# Tuning a minibinder against a nucleotidyltransferase domain

We began with a helical minibinder of 85 residues, set against a mostly helical face of its target, a polymerase beta nucleotidyltransferase domain-containing protein.

Starting design: MTINELIDEARSKGSLALLLVVLEQYMAKYGPNLSEEEKEAILNKAAEVAGEKFVQMGLFKDPKNAEKVAKEYLENFLREKGLIK

Target: MKTTEVIGGETNRKNSYVIYESKDMIEMLKSVIREHGEVIAAYLYGSAVQGNMRADSDIDIGILLMDDAVPDYLYTIRMAREIRSRCHLDREVDVRILNRRSIRFLHQVLRYGEIVFVRDERKKVEFETSVIKEYLDFKPFLMEYDRTRRRRLLA

Predicted structure:
Amino acid sequence: MKTTEVIGGETNRKNSYVIYESKDMIEMLKSVIREHGEVIAAYLYGSAVQGNMRADSDIDIGILLMDDAVPDYLYTIRMAREIRSRCHLDREVDVRILNRRSIRFLHQVLRYGEIVFVRDERKKVEFETSVIKEYLDFKPFLMEYDRTRRRRLLA
Amino acid sequence: MTINELIDEARSKGSLALLLVVLEQYMAKYGPNLSEEEKEAILNKAAEVAGEKFVQMGLFKDPKNAEKVAKEYLENFLREKGLIK
């Protein structure tokens, strides 16, 4: 009931997204994640940040861990359950570790995601910079750069 | 053309490659005679332009974050070439 009112009333259900407590959800999510000292940064991505969230949409969270973190195979499942419980969410939560993921996936997180928690801005920027460098190395950008540097731009 | 005019040309052409070459050649030729404050100002303007390009290319959603990453990217680029410390 309250969530329906927040999104401008029930009459807007056909627009297919819920903004009921997105700001409150982000603050609650920050609170939960902050307690996990191994987490450098966290991103919300997928439908939750594109404004397409339906009642049955999953909440996708990407986390960047400290280099010395040693998550076991249940780590992300436990964190997803904790987030769902403590943030009082009525939908599934998917948690993914961003360390050593493919550039294609990481690009999706950076392009379409929103930062929701940062413990260490410098390490977050270092991580994102490494993703950009790898992304540019895949494109024919290096060929354009080489062609361009043959020009004498300064007389 | 001033460095700012060269950076603005790269901005108007939407060319990250041109921006990198402009920075590389300018810092190689004039860098030894620039103060750290002058180098920082050049880097900040270039980071603004590179950040805009990163957003245009779909690499980032948030322009403020794109600019921070762009500045570190440009610093790493120049540092790898021995043009800044």

Let's walk around the starting complex. The binder's second helix laid Leu16, Ala17, Leu20 and Val21 against a patch around target Phe141 and Tyr145. Phe54, on its third helix, joined the loop residues Leu59 and Phe60 around target Ile132. Its fourth helix ran past target Glu121, Glu126 and Glu128.

Every binding verdict here came from assessing the interface of a predicted structure, so neither structures nor outcomes were measured. Each trial started from the best design so far, which we'll call the working design.

## Trial 1: Gln25Glu and Glu72Arg

Binder Gln25 hydrogen-bonded to the backbone of target Arg149, Arg151 and Leu153. Binder Glu72 rested on target Val125 and Thr129, near the like-charged Glu126.

With Gln25Glu and Glu72Arg swapped in, we ended up with a stronger predicted binder, and both changes were kept. Arg72 formed a salt bridge with target Glu126, while Glu25 lay against target Arg152. Better charge matching probably helped, though we couldn't divide the credit.

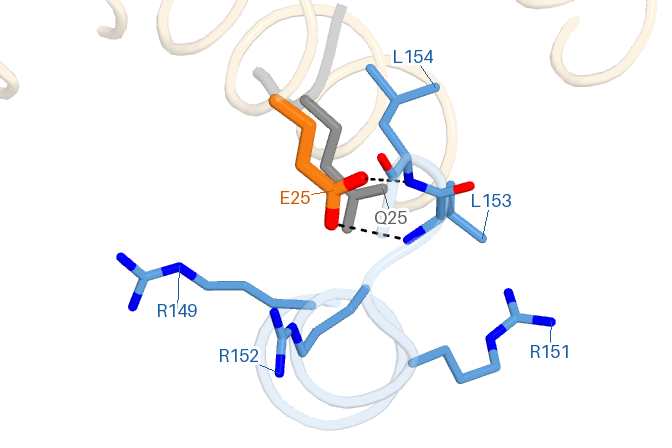
Gln25Glu beside target Arg149, Arg152 and Leu153, with the old side chain gray, the new one orange and target residues blue. Only one of the repeated predictions is pictured each time, with dashes for its possible hydrogen bonds; the discussion ignores those that don't recur across predictions.

## Trial 2: Glu24Gln and Phe54Trp

Binder Glu24 made a hydrogen bond to target Tyr145 and a salt bridge to Arg149. Binder Phe54 leaned on target Ile132.

Once Glu24Gln and Phe54Trp were made, the binder was expected to grip more loosely than the working design. Gln24 kept the hydrogen bond but lost the salt bridge, and Trp54 additionally reached target Leu136. The lost charge may have outweighed any extra packing.

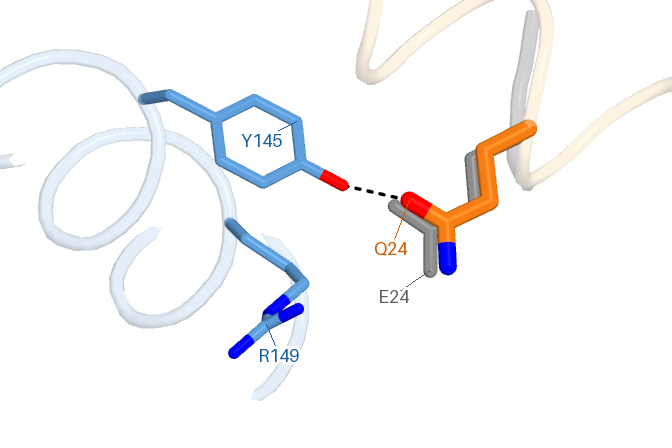
Glu24Gln with target Tyr145 and Arg149.

## Trial 3: Phe54Lys

This time the binder's Phe54, against target Ile132, was changed alone.

The predicted outcome for Phe54Lys, compared with the working design, was a large loss. No reliable bound arrangement emerged. Presumably a charged amine was a poor substitute for an aromatic ring on this greasy surface.

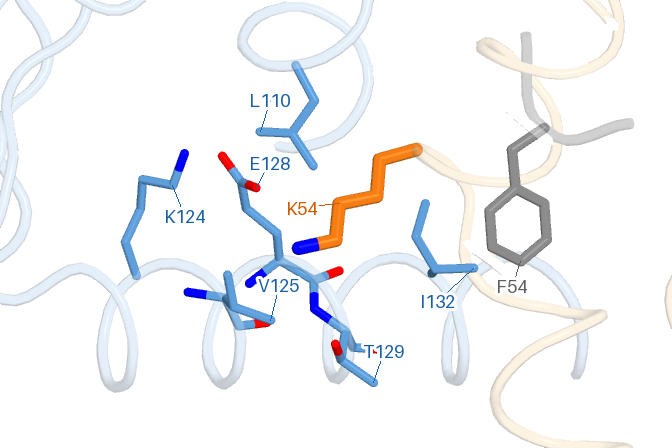
Phe54Lys laid onto the earlier design's pose, near target Leu110, Glu128 and Ile132.

## Trial 4: Leu59Ala and Asn65Tyr

Binder Leu59 nestled among target His107, Ile132 and Tyr135. Asn65, on the binder's fourth helix, hydrogen-bonded to target Lys124 and Glu128.

We modified the binder through Leu59Ala and Asn65Tyr, and its computed affinity fell sharply. The complex was too uncertain for us to read contacts. Alanine may have left a hollow, or tyrosine may have crowded a small polar site.

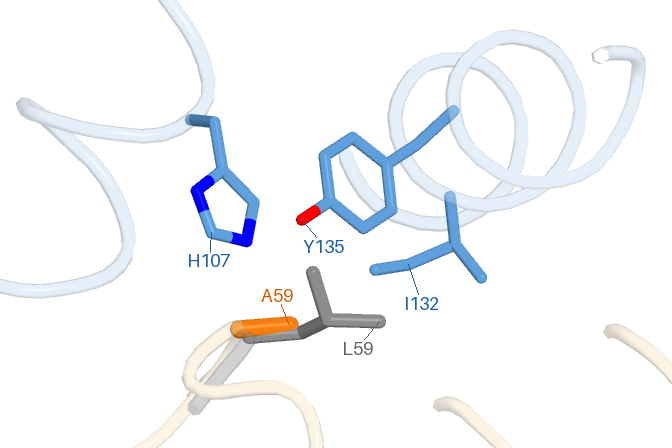
Leu59Ala with target His107, Ile132 and Tyr135.

## Trial 5: Leu59His and Lys61Trp

The same leucine changed again, now with the binder's loop residue Lys61, which paired with target Glu114.

Probably, Leu59His and Lys61Trp left the binder holding on far less tightly, and the prediction could not place it with confidence. Either a polar ring in a hydrophobic site or the removal of a salt bridge could have been responsible.

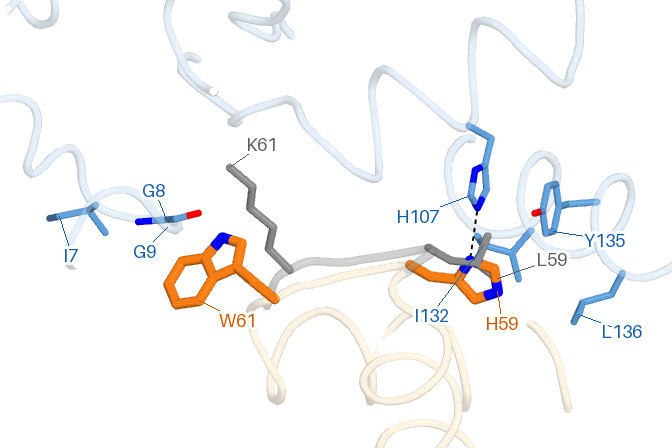
Leu59His and Lys61Trp, with target residues including His107, Ile132 and Tyr135.

## Trial 6: Leu20Tyr and Glu24Asp

Back on the second helix, binder Leu20 sat against target Phe141 and Tyr145, while binder Glu24 linked target Tyr145 and Arg149.

Here's what Leu20Tyr and Glu24Asp did: they greatly lowered predicted affinity. We had no trustworthy pose to inspect. Tyrosine may have been too bulky for the aromatic patch, and aspartate, though still negative, may have been too short to reach its partners.

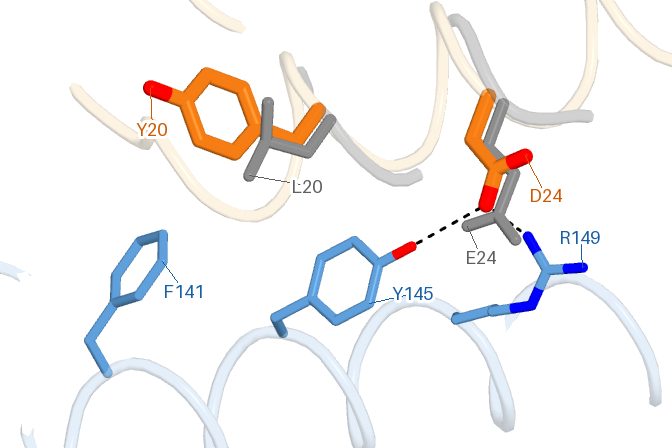
Leu20Tyr and Glu24Asp with target Phe141, Tyr145 and Arg149.

## Trial 7: Lys68Arg and Val69Met

On the fourth helix, binder Lys68 paired with target Glu121, and binder Val69 touched target Glu128 and Thr129.

Swapping in Lys68Arg and Val69Met gave a weaker predicted binder. Arg68 lost the salt bridge and sat near the positive target Lys124, while Met69 reached target Ile132. Binder Asn65 also lost its hydrogen bonds, suggesting that the larger side chains disturbed the local polar network.

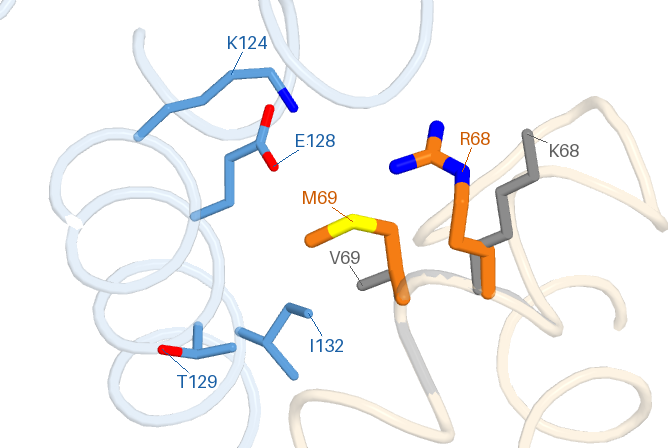
Lys68Arg and Val69Met near target Lys124, Glu128 and Ile132, with the old binder laid onto the new pose.

## Trial 8: Gly58Glu

Gly58, in the binder's loop, used its backbone to hydrogen-bond to target Arg111.

Once Gly58Glu was made, the modelled grip was about as tight as before, and the change was not kept. Glu58 retained that bond, added a backbone bond to target His107 and lay against Arg111. Those extra contacts brought no clear benefit.

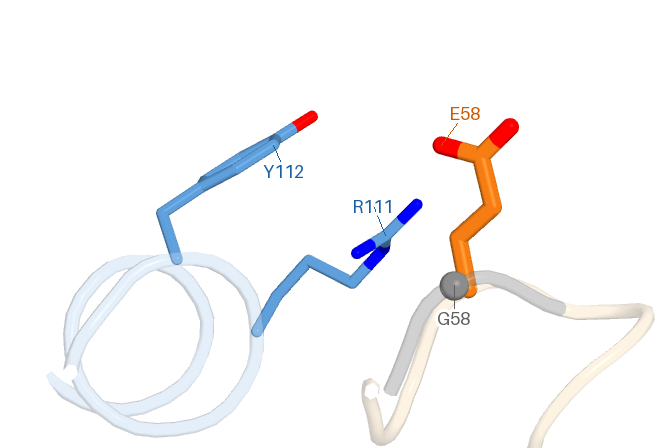
Gly58Glu with target Arg111 and Tyr112.

## Trial 9: Phe60Ser and Asn65Ile

Binder Phe60 covered target Glu128 and Ile132, close to where binder Asn65 bonded to target Lys124 and Glu128.

Against the working design, the computed outcome for Phe60Ser and Asn65Ile was a heavy loss, with no dependable placement of the binder. Serine offered little hydrophobic surface and isoleucine had no side-chain hydrogen bonding, so either could have hurt.

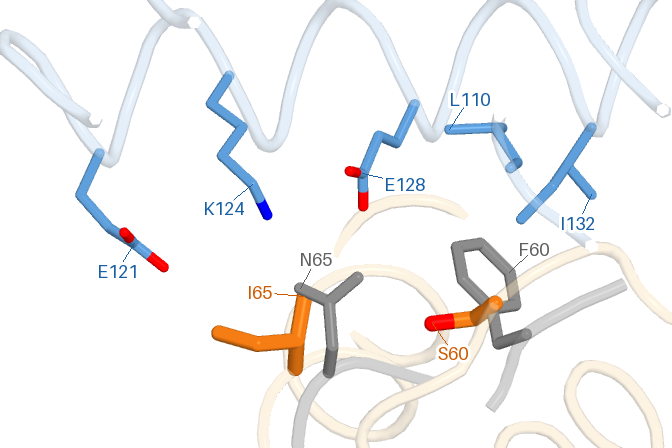
Phe60Ser and Asn65Ile near target Leu110, Lys124, Glu128 and Ile132.

## Trial 10: Leu18Glu

Leu18, on the binder's second helix, only grazed target Thr148, Arg151 and Leu153.

The binder was modified through Leu18Glu, and its predicted affinity rose, making this the working design. Glu18 settled against target Thr148. Binder Val21 and Glu25 shifted from target Leu153 toward Arg152, with which Glu25 now formed a salt bridge. An acid plausibly suited this arginine-rich edge, although Glu18 made no salt bridge itself.

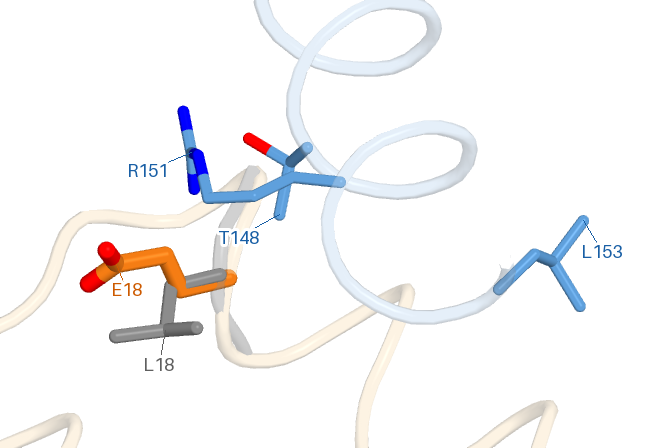
Leu18Glu with target Thr148, Arg151 and Leu153.

## Trial 11: Thr2Ser

Thr2 sat at the binder's amino terminus, with no lasting contact to the target.

Thr2Ser probably left binding just as tight, according to the prediction, and the working design stayed as it was. Ser2 was likewise out of contact, which fitted the neutral result.

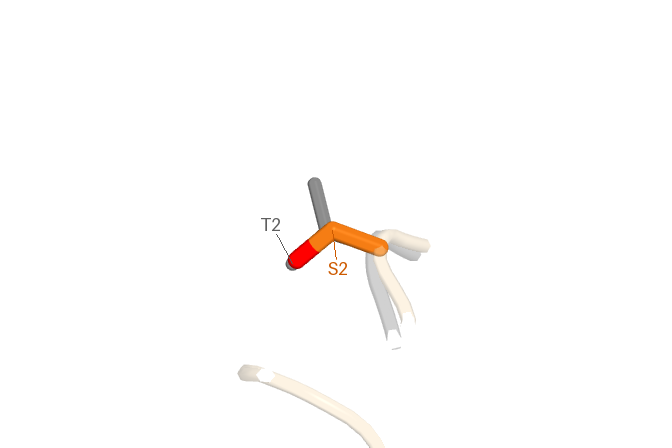
Thr2Ser, with no target residue close enough to be drawn.

## Trial 12: Leu59Glu and Arg72Met

Binder Leu59 pressed on target Ile132 and Tyr135, and binder Arg72 held its salt bridge to target Glu126.

Here's what Leu59Glu and Arg72Met did to this binder: they cut expected affinity steeply and left its position unresolved. The pair put a charge at a hydrophobic contact and removed one from a salt bridge, both likely costs.

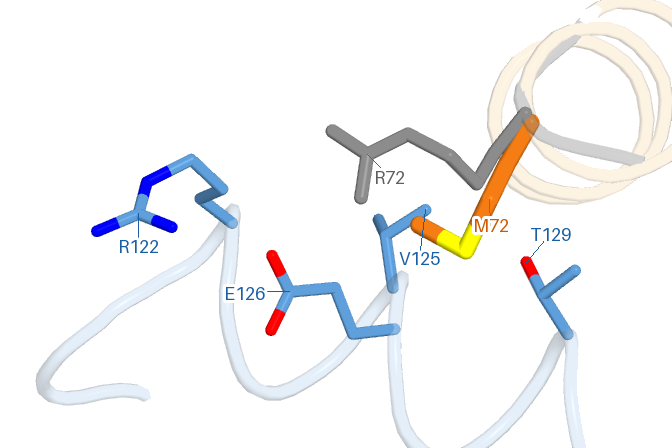
Arg72Met laid onto the earlier design's pose, near target Val125, Glu126 and Thr129.

## Trial 13: Val21Leu and Phe60Arg

Binder Val21 fitted among target Tyr145, Thr148, Arg149 and Arg152. Binder Phe60 touched target Leu110, Glu128 and Ile132.

With Val21Leu and Phe60Arg swapped in, the modelled binder ended up weaker. Arg60 found a salt bridge to target Glu128, but Leu21 kept no stable contact, and binder Glu24 lost its bridge to target Arg149. Perhaps leucine did not fit valine's niche.

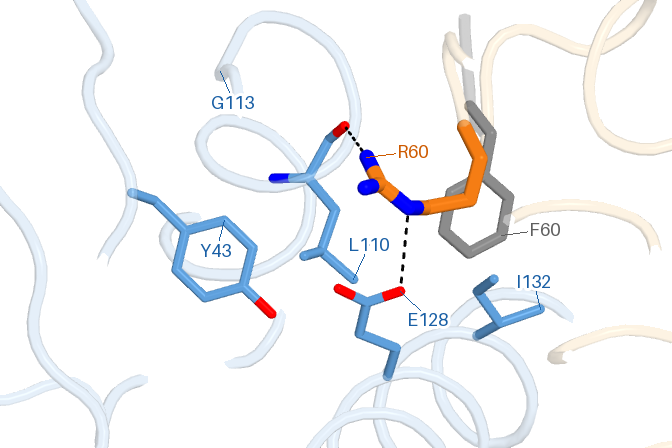
Phe60Arg near target Leu110, Glu128 and Ile132.

## Trial 14: Ala17Met and Glu25Trp

Binder Ala17 lay against target Glu144 and Tyr145, while binder Glu25 paired with target Arg152.

Once Ala17Met and Glu25Trp were made, the predicted grip was looser than the working design's. Trp25 fell out of contact, though binder Glu18 took over the pairing with Arg152. Met17 reached target Phe141 as binder Leu16 and Leu20 lost it, so the longer side chain may have displaced its neighbours.

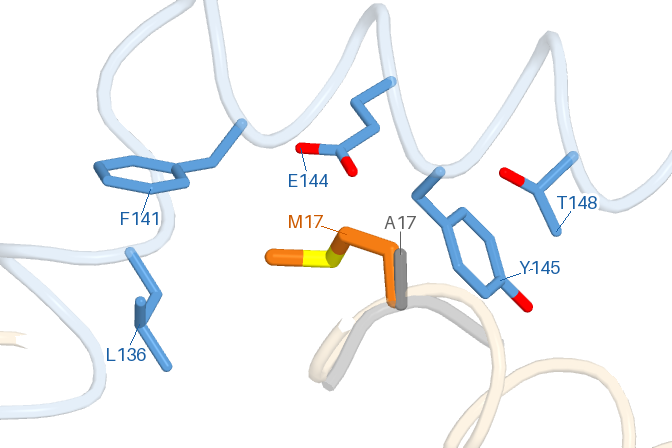
Ala17Met near target Phe141, Glu144 and Tyr145.

## Trial 15: Ala17Leu and Leu20Phe

That alanine was enlarged again, along with binder Leu20, which rested on target Phe141 and Tyr145.

The expected outcome for Ala17Leu and Leu20Phe, relative to the working design, was a large loss. Both new residues still touched the aromatic patch, but hydrogen bonds from binder Ser15 to target Glu144 and from binder Lys81 to target Tyr145 disappeared. Crowding was a possible cause, though the contacts hardly explained so big a drop.

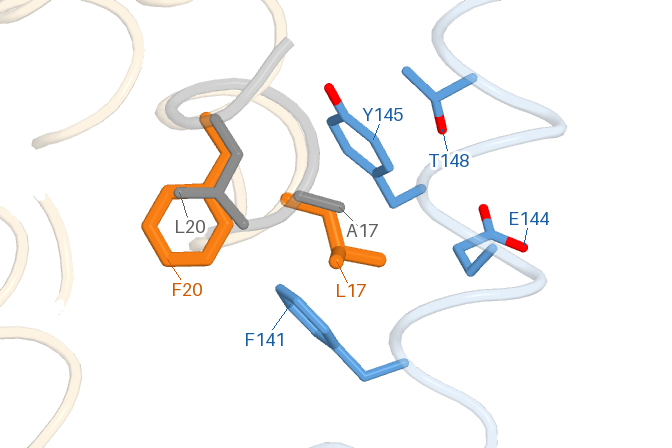
Ala17Leu and Leu20Phe with target Phe141, Glu144, Tyr145 and Thr148.

## Trial 16: Glu24Ile and Asn65Lys

Recall that binder Glu24 engaged target Tyr145 and Arg149, and binder Asn65 engaged target Lys124 and Glu128.

When the binder was modified through Glu24Ile and Asn65Lys, its computed affinity fell a long way, and no convincing complex formed. Isoleucine could not supply glutamate's polar bonds, and the new lysine may have been repelled by target Lys124.

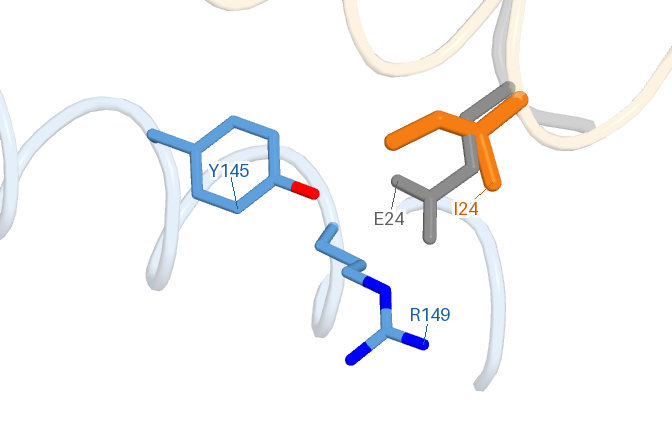
Glu24Ile laid onto the earlier design's pose, with target Tyr145 and Arg149.

## Trial 17: Thr2Ser and Phe60Leu

Binder Thr2 remained clear of the target, while binder Phe60 spanned target Leu110, Glu128 and Ile132.

Probably, Thr2Ser and Phe60Leu left the binder holding more tightly, and on that prediction both joined the working design. Leu60 touched only target Leu110, while binder Ala17 gained target Phe141 and binder Tyr73 gained target Thr129. Since Thr2Ser alone had been neutral, Phe60Leu was the likely cause; a smaller hydrophobe may have let the binder seat better.

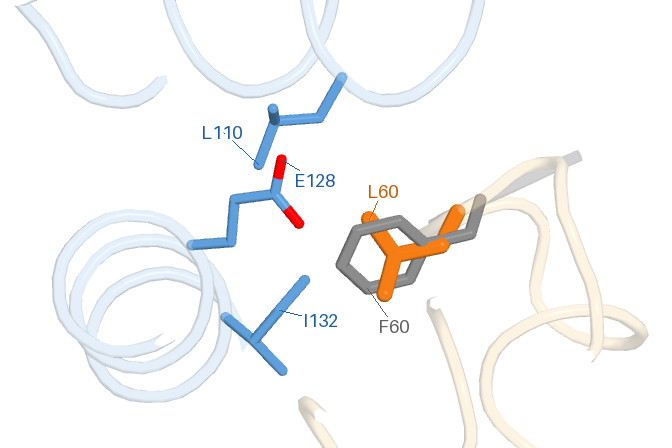
Phe60Leu with target Leu110, Glu128 and Ile132.

## Trial 18: Leu59Ile and Arg79Lys

Binder Leu59 lay on target Ile132 and Tyr135, whereas Arg79, on the binder's fourth helix, had no regular partner on the target.

Here's what Leu59Ile and Arg79Lys did: they lowered predicted affinity. Ile59 kept the same partners and Lys79 had none, so the contacts didn't explain the loss. Isoleucine's branching near the backbone may have suited the loop less well.

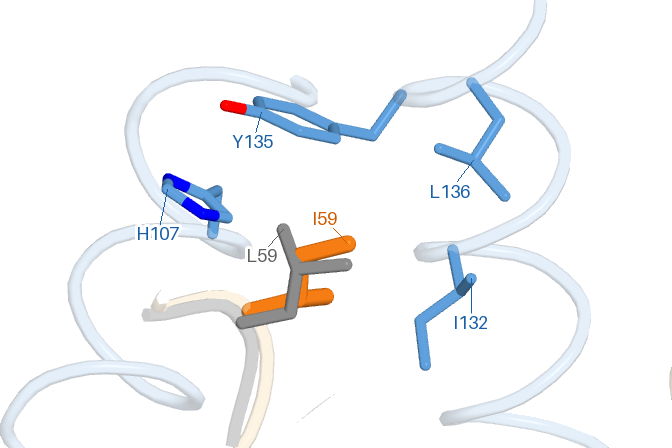
Leu59Ile near target His107, Ile132 and Tyr135.

## The final design and what this target wants

The best design came from trial 17 and carried Thr2Ser, Leu18Glu, Gln25Glu, Phe60Leu and Glu72Arg. It was predicted to bind far better than the start, with a confidently modelled interface.

Final design: MSINELIDEARSKGSLAELLVVLEEYMAKYGPNLSEEEKEAILNKAAEVAGEKFVQMGLLKDPKNAEKVAKRYLENFLREKGLIK

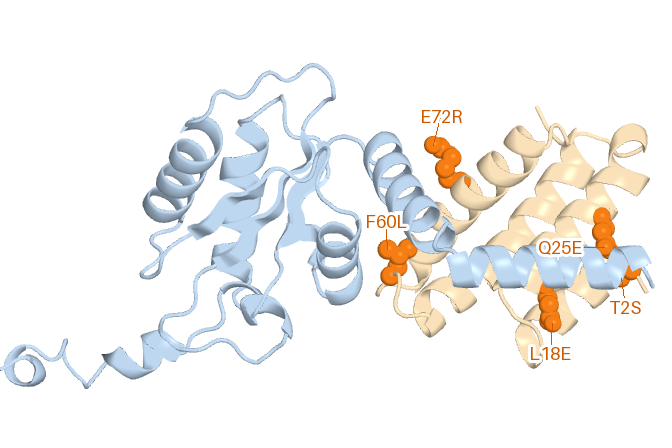
The whole final complex, with the target pale blue, the binder pale orange and side chains that differ from the start as orange spheres.

So what did the predictions favor? First, closely fitted nonpolar side chains on two patches. Around target Phe141 and Tyr145, that meant binder Leu16, Ala17, Leu20 and Val21; every trial enlarging one of the last three lost ground, though always alongside another change. Around target Leu110, Ile132 and Tyr135, it meant binder Phe54, Leu59 and Leu60.

Second, they favored complementary polar groups around those patches. Binder Glu18, Glu24 and Glu25 faced the target's arginine-rich end, binder Lys68 and Arg72 met target Glu121 and Glu126, and binder Asn65 bridged target Lys124 and Glu128.

The predictions argued against polar or charged residues at binder positions 54, 59 and 60, and against replacing Glu24 or Asn65, though most of that evidence came from paired changes. On this surface they favored compact packing and matched charges over added bulk.